A phenylalanine near the very start of the target chain offers an aromatic ring on a loop, and the site runs from there across helices bearing both greasy and charged side chains. The target is the glucose-like IIB component of a Mannheimia phosphotransferase (PTS) system, and the binder is a nanobody. Every structure and binding effect here comes from computation, with nothing measured at the bench.

Target sequence: MFFTKHQVKQGGATHPLTKKENSMSNSLTDKALVVIAALGGKENIVDVYSCITRLRVEVKNTQIVEWDKIKSVGALGVVTSGSVIQSIFGSEAEHYRDEIKRILNI

Starting nanobody: QVQLVESGGGLVQAEGSLRLSCLVSGDTSNAVEMGWYRQAPGKQREFVARIDRYGGTAYADSVRGRFTISKDNSKKTLYLQMGSLQPEDTAVYYCRLAGISNYWGQGTQVTVSS

Numbering is sequential along each chain, with no antibody scheme. At the start, the nanobody's CDR1, CDR2 and framework gather around the target's Phe2 and Phe3, while CDR3 reaches its Lys42, Glu43 and Glu66. Each variant mutates the best design so far and is compared with it.

In CDR1, Ala31 rests on the target's Phe2, and in CDR3, Gly99 grazes its Ile36, Ala37 and Gly41. Is A31S with G99R predicted to strengthen or weaken binding? To weaken it greatly. No reliable pose emerges, so there are no contacts to read, though arginine may be too bulky for the glycine's place.

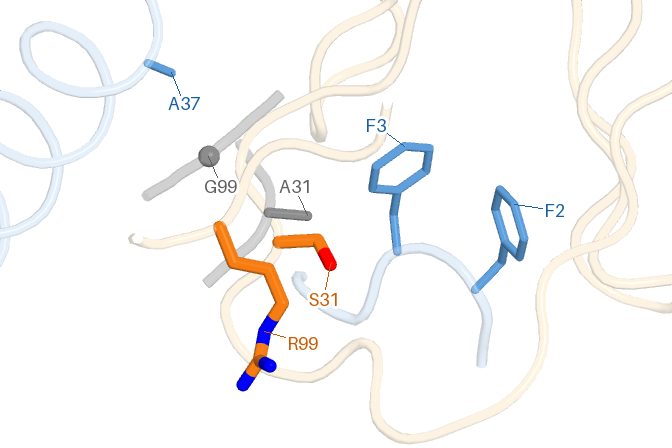
A31S and G99R near target Phe2, Phe3 and Ala37, with old side chains gray, new ones orange and target residues blue. In every panel, a dashed line is a polar contact in that particular model; the text follows the consensus of the predictions, so the two can differ.

Met34 in CDR1 lies against the target's Phe2 and Phe3. Ile100 in CDR3 touches its Leu33, Lys42 and Ile103, with a backbone-to-backbone hydrogen bond to Lys42. Is M34L with I100V a gain, a loss or neutral? A predicted gain, and both mutations are carried forward. Leucine keeps both rings, while valine holds only Lys42, backbone bond included. The shorter side chains may fit more comfortably, but the contacts do not explain the gain.

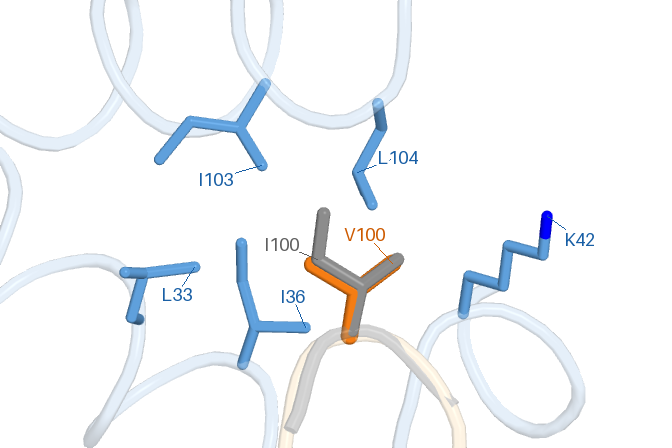
I100V amid target Leu33, Ile36, Lys42, Ile103 and Leu104.

Ser29 in CDR1 touches the target's Met1, and Ser101 in CDR3 hydrogen-bonds to its Glu43. Does S29I with S101R bind less well than the best design so far? Yes, far less well, by prediction. Ile29 finds no stable partner, and the binder's Thr28 leaves Phe3. Arg101 forms a salt bridge with Glu43 but sits near the positive Lys42, which may offset the attraction.

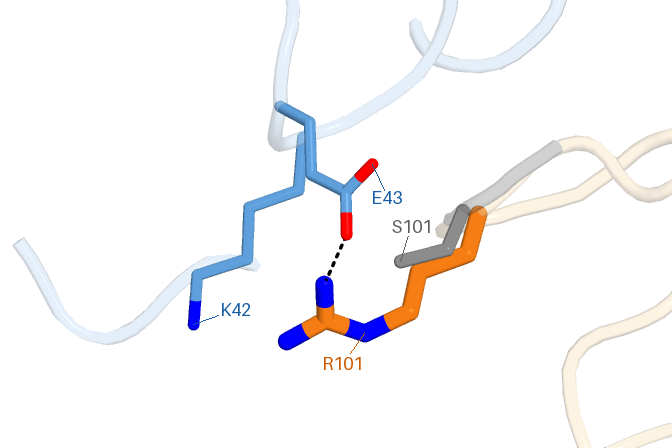
S101R beside target Lys42 and Glu43.

Val32 in CDR1 nestles against the target's Leu33 and Val34, while Tyr54 in CDR2 touches its His6 and hydrogen-bonds to Asp30. Is V32P with Y54T worth making? Probably not; predicted binding falls steeply, and no dependable pose is found. Proline may distort the loop, and threonine may be too short to reach Asp30.

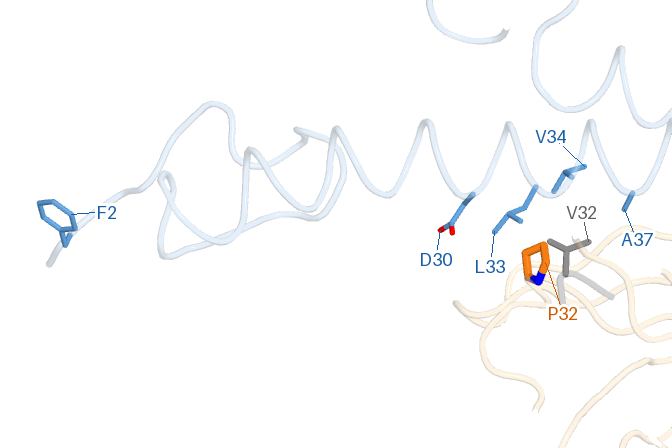
V32P with target Phe2, Asp30, Leu33, Val34 and Ala37.

Leu34 meets both target phenylalanines, and Arg53 in CDR2 leans on Phe2 while forming a salt bridge with the target's Asp30. Should L34I with R53N strengthen or weaken binding? It is predicted to weaken it sharply. Ile34 keeps both rings, but Asn53 merely brushes Phe3 and Lys5, and the binder's Thr28 and Ala31 lose their ring contacts. Isoleucine branches close to the backbone and might disturb CDR1, though either mutation could be responsible.

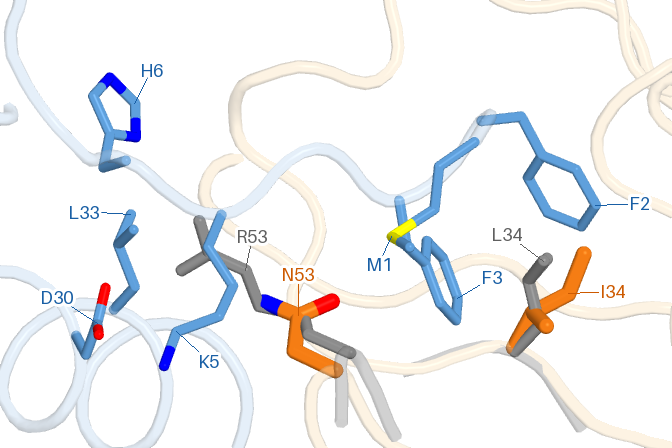
R53N and L34I around target Phe2, Phe3, Lys5 and Asp30.

Asp52 in CDR2 hardly reaches the target's Phe2, and Val100 holds its Lys42. Where does D52L with V100F fall: gain, loss or neutral? A predicted loss. Leu52 stays marginal, while Phe100 keeps the backbone bond and adds packing with the target's Ile103 and Leu104. The contacts leave this unexplained; the ring may crowd its neighbors, or the aspartate may have supported CDR2.

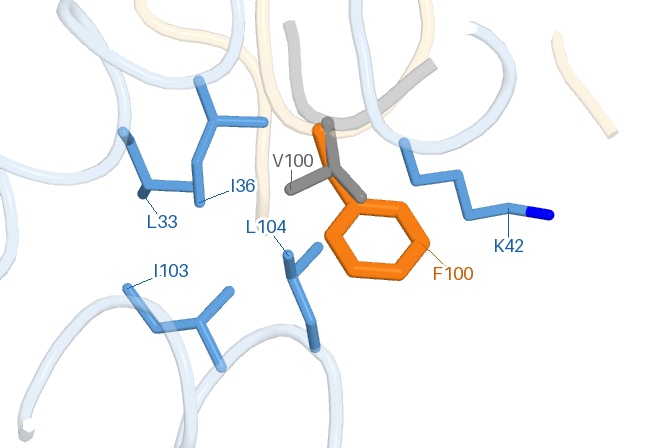
V100F among target Leu33, Ile36, Lys42, Ile103 and Leu104.

Thr28 in CDR1 sits on the target's Phe3, and Ala98 in CDR3 just skims its Ala37. Is T28I with A98Y expected to bind less well? Yes, by a wide margin. Tyr98 packs against Ala37, Glu66 and Lys69 and hydrogen-bonds to Glu66 and the Ala38 backbone. But the pose shifts, and the binder's Val24, Ile28, Ala31 and Arg53 come off the phenylalanines. The tyrosine may be levering the nanobody away from them.

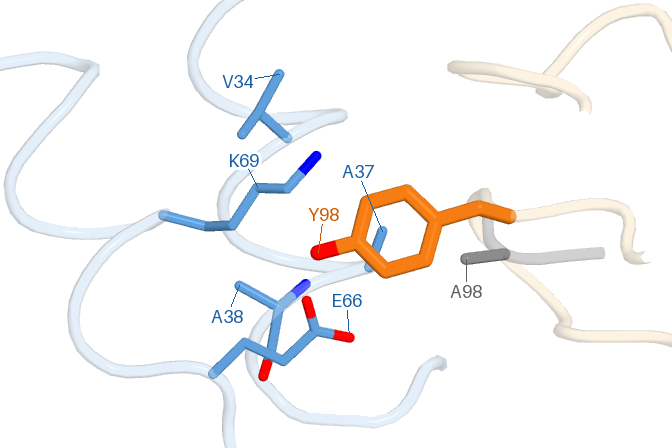
A98Y with target Val34, Ala37, Ala38, Glu66 and Lys69.

Glu33 in CDR1 forms a salt bridge with the target's Lys69, as Arg53 does with its Asp30. Would E33D with R53N pay off? Not for binding; no real change is expected, so neither is kept. Asp33 retains its bridge, and Asn53 still touches Phe2. The Asp30 bridge seems dispensable, although a new one from the binder's Arg50 to the target's Asp68 may compensate. This turns suspicion toward L34I in the earlier pairing.

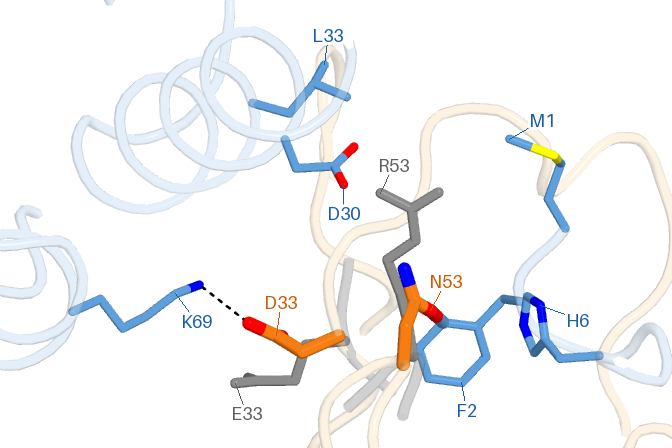
R53N and E33D near target Phe2, Asp30 and Lys69.

Asn30 in CDR1 lies against the target's Leu33, and Asn102 in CDR3 hydrogen-bonds to the backbone of its Ala37 and Gly40. Will N30L with N102I strengthen or weaken binding? It is predicted to strengthen it, and both mutations join the best design so far. Leu30 stays on Leu33, and Ile102 trades the hydrogen bonds for packing on Gly40. Nonpolar side chains plausibly cost less to bury here, though the credit cannot be divided.

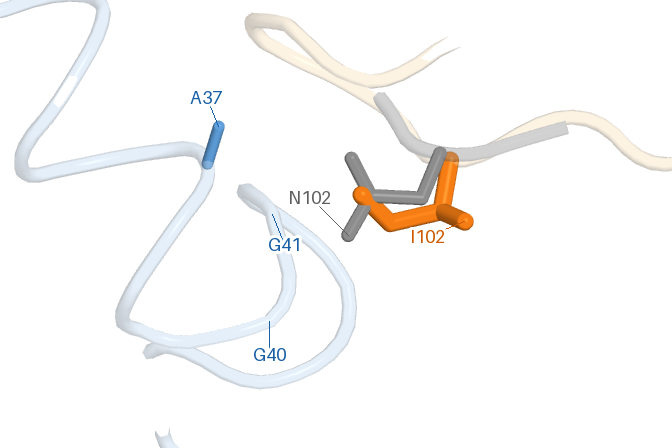
N102I beside target Ala37, Gly40 and Gly41.

Ala58 in CDR2 has no lasting contact, while Ser101 hydrogen-bonds to the target's Glu43. Is A58K with S101H a gain, a loss or neutral? Neutral, as modelled, and it is set aside. Lys58 touches nothing consistently, and His101 keeps the hydrogen bond while packing against Lys42 and Glu43. A largely uncharged hydrogen-bond donor seems sufficient here.

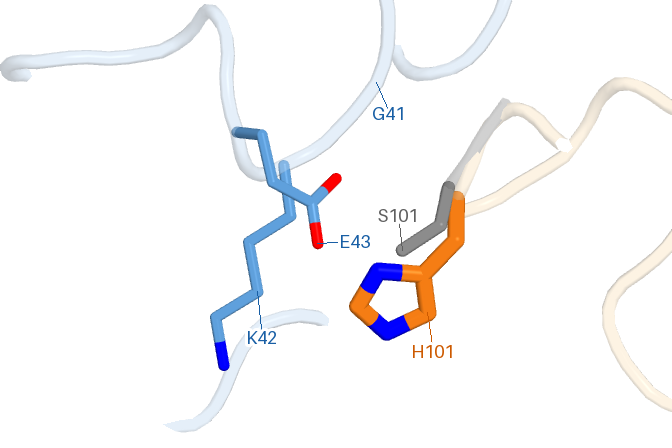
S101H next to target Gly41, Lys42 and Glu43.

Arg53 engages the target's Phe2 and Asp30, and Ile102 covers its Gly40. Does R53D with I102T bind less well? Yes, the computed drop is large. Asp53 touches Met1 and Phe2 and hydrogen-bonds to the Phe2 backbone, but Thr102 loses its footing, and the binder's Arg96 loses its salt bridge to Glu66. An acid may be unwelcome near Asp30, and threonine may offer too little nonpolar surface.

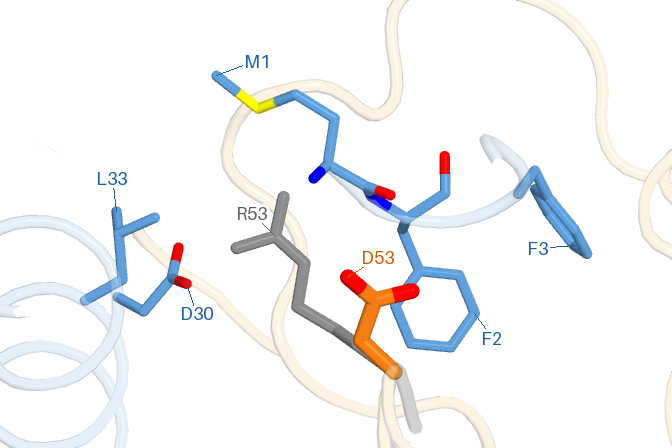
R53D with target Met1, Phe2, Phe3, Asp30 and Leu33.

Leu30 packs against the target's Leu33, and Gly99 lightly meets the helix around its Ala37. Is L30I with G99N worth trying? Probably not; a large fall in binding is predicted. Ile30 now scarcely reaches Leu33, Asn99 only grazes Ala37, and the binder's Val100 stops packing on Lys42. As with arginine, position 99 may lack room for a side chain, though neither mutation there is tested alone.

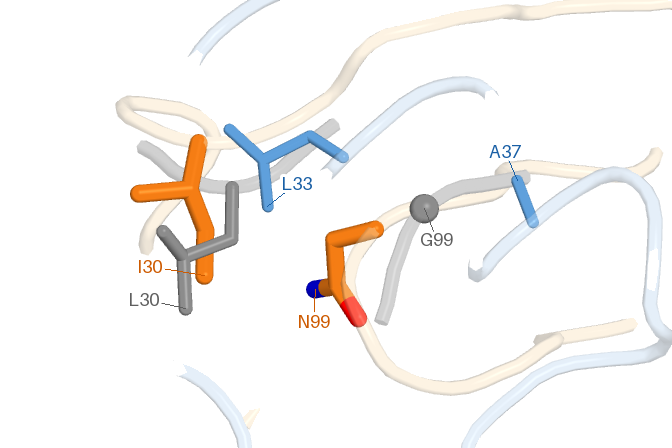
G99N and L30I by target Leu33 and Ala37.

In CDR2, Ile51 is at the edge of contact with the target's Phe2, and Arg53 spans Phe2 and Asp30. Does I51V with R53L strengthen or weaken binding? Neither; predicted binding stays about level, and the design stands. Val51 remains peripheral, and Leu53 packs against both residues without a salt bridge. Covering Phe2 may matter more here than a positive charge.

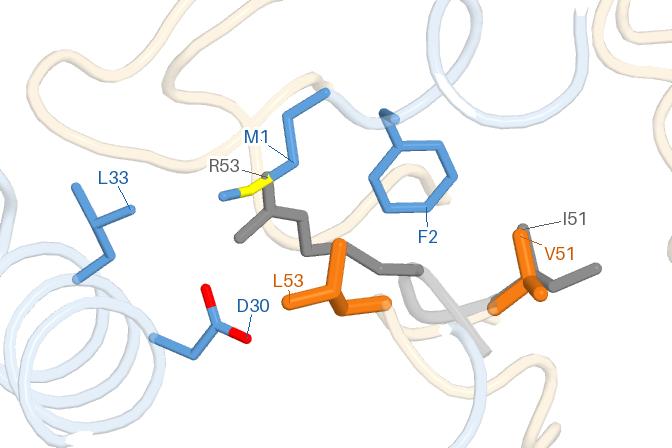
R53L and I51V near target Met1, Phe2, Asp30 and Leu33.

Ala31 touches the target's Phe2, and Val100 grips its Lys42. How would you class A31M with V100E: gain, loss or neutral? A heavy predicted loss. The pose moves, and neither new residue keeps a stable contact. Glutamate might seem a match for Lys42, but the surrounding leucines and isoleucines probably disfavor a charge, and methionine may overfill the space beside Phe2.

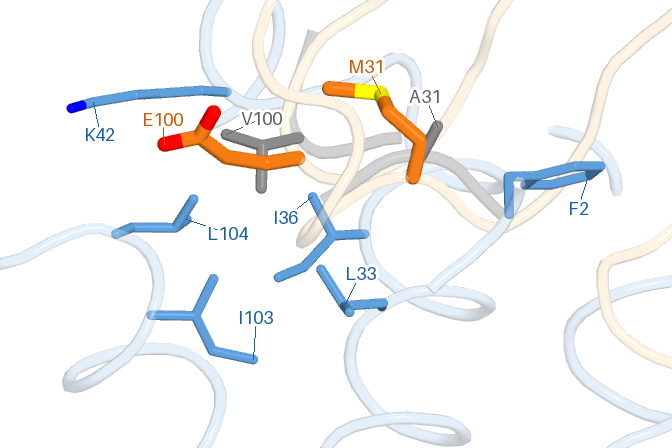
V100E and A31M with target Phe2, Leu33, Lys42 and Ile103.

Thr28 rests on the target's Phe3, and Leu34 on both Phe2 and Phe3. Does T28A with L34M bind less well? No, about as well in the prediction, and it is not adopted. Ala28 only brushes Phe2, while Met34 keeps both rings. Methionine and leucine look interchangeable here, hinting that I100V drove the earlier gain, though T28A clouds the comparison.

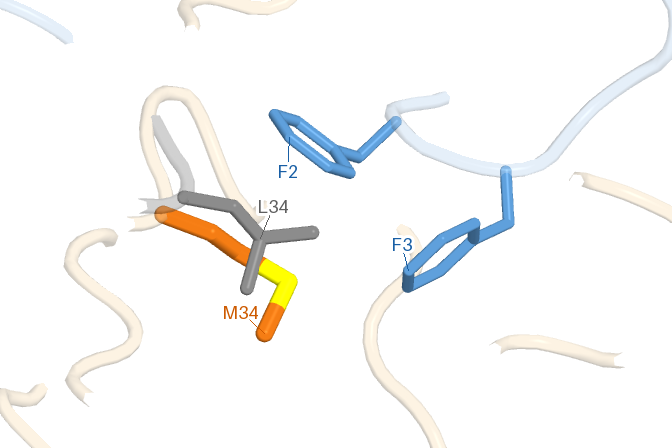
L34M against target Phe2 and Phe3.

Leu34 contacts the target's two rings, and Ile102 its Gly40. Is L34I with I102K worthwhile? Probably not; binding is predicted to drop a long way. Ile34 keeps the rings, but Lys102 all but leaves Gly40, and the binder loses its Tyr54 hydrogen bond to Asp30 and its Arg96 bridge to Glu66. Lysine may suit this patch poorly, and isoleucine at 34 again accompanies a large loss.

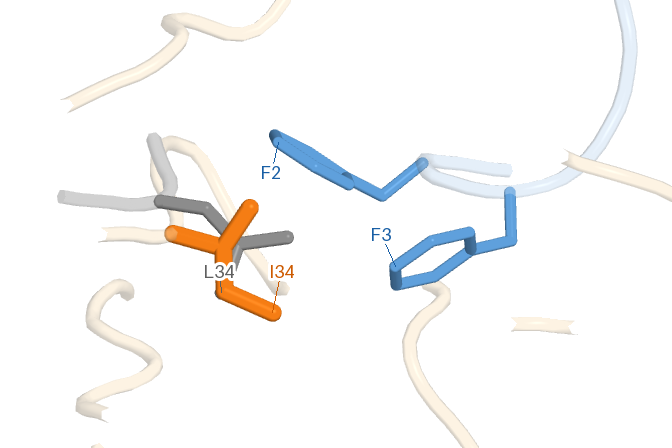
L34I against target Phe2 and Phe3.

The best design overall carries N30L, M34L, I100V and N102I. It is predicted to bind far better than the start, with a confidently modelled interface.

Final nanobody: QVQLVESGGGLVQAEGSLRLSCLVSGDTSLAVELGWYRQAPGKQREFVARIDRYGGTAYADSVRGRFTISKDNSKKTLYLQMGSLQPEDTAVYYCRLAGVSIYWGQGTQVTVSS

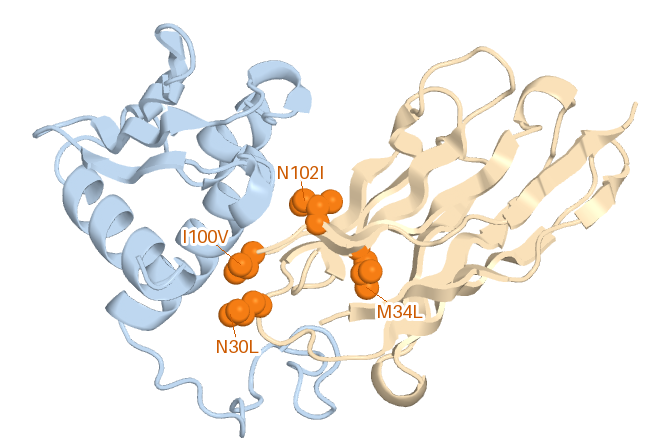
The whole final complex, target pale blue and binder pale orange, with side chains that differ from the start as orange spheres.

So what does this target want? The predictions favor enclosing its Phe2 and Phe3 with CDR1 and the framework's Val24, Lys71, Asn73 and Lys76, using alanine at binder position 31 and leucine or methionine at 34. They favor Leu30 and Val32 against the target's Leu33, a compact nonpolar residue at 100 with its backbone bonded to Lys42, and isoleucine at 102 over Gly40. Polar support comes from an acid at 33 for Lys69, Tyr54 for Asp30, Arg96 for Glu66, and serine or histidine at 101 for Glu43. Position 53 accepts arginine, leucine or, in one pairing, asparagine.

They disfavor enlarging binder positions 31, 98 and 99, proline at 32, isoleucine at 34, aspartate at 53, a ring or acid at 100, arginine at 101, and threonine or lysine at 102. Because every mutation comes with a partner, these warnings are inferences. In these models, added contacts are no guarantee of tighter binding, least of all when the phenylalanines are left less covered.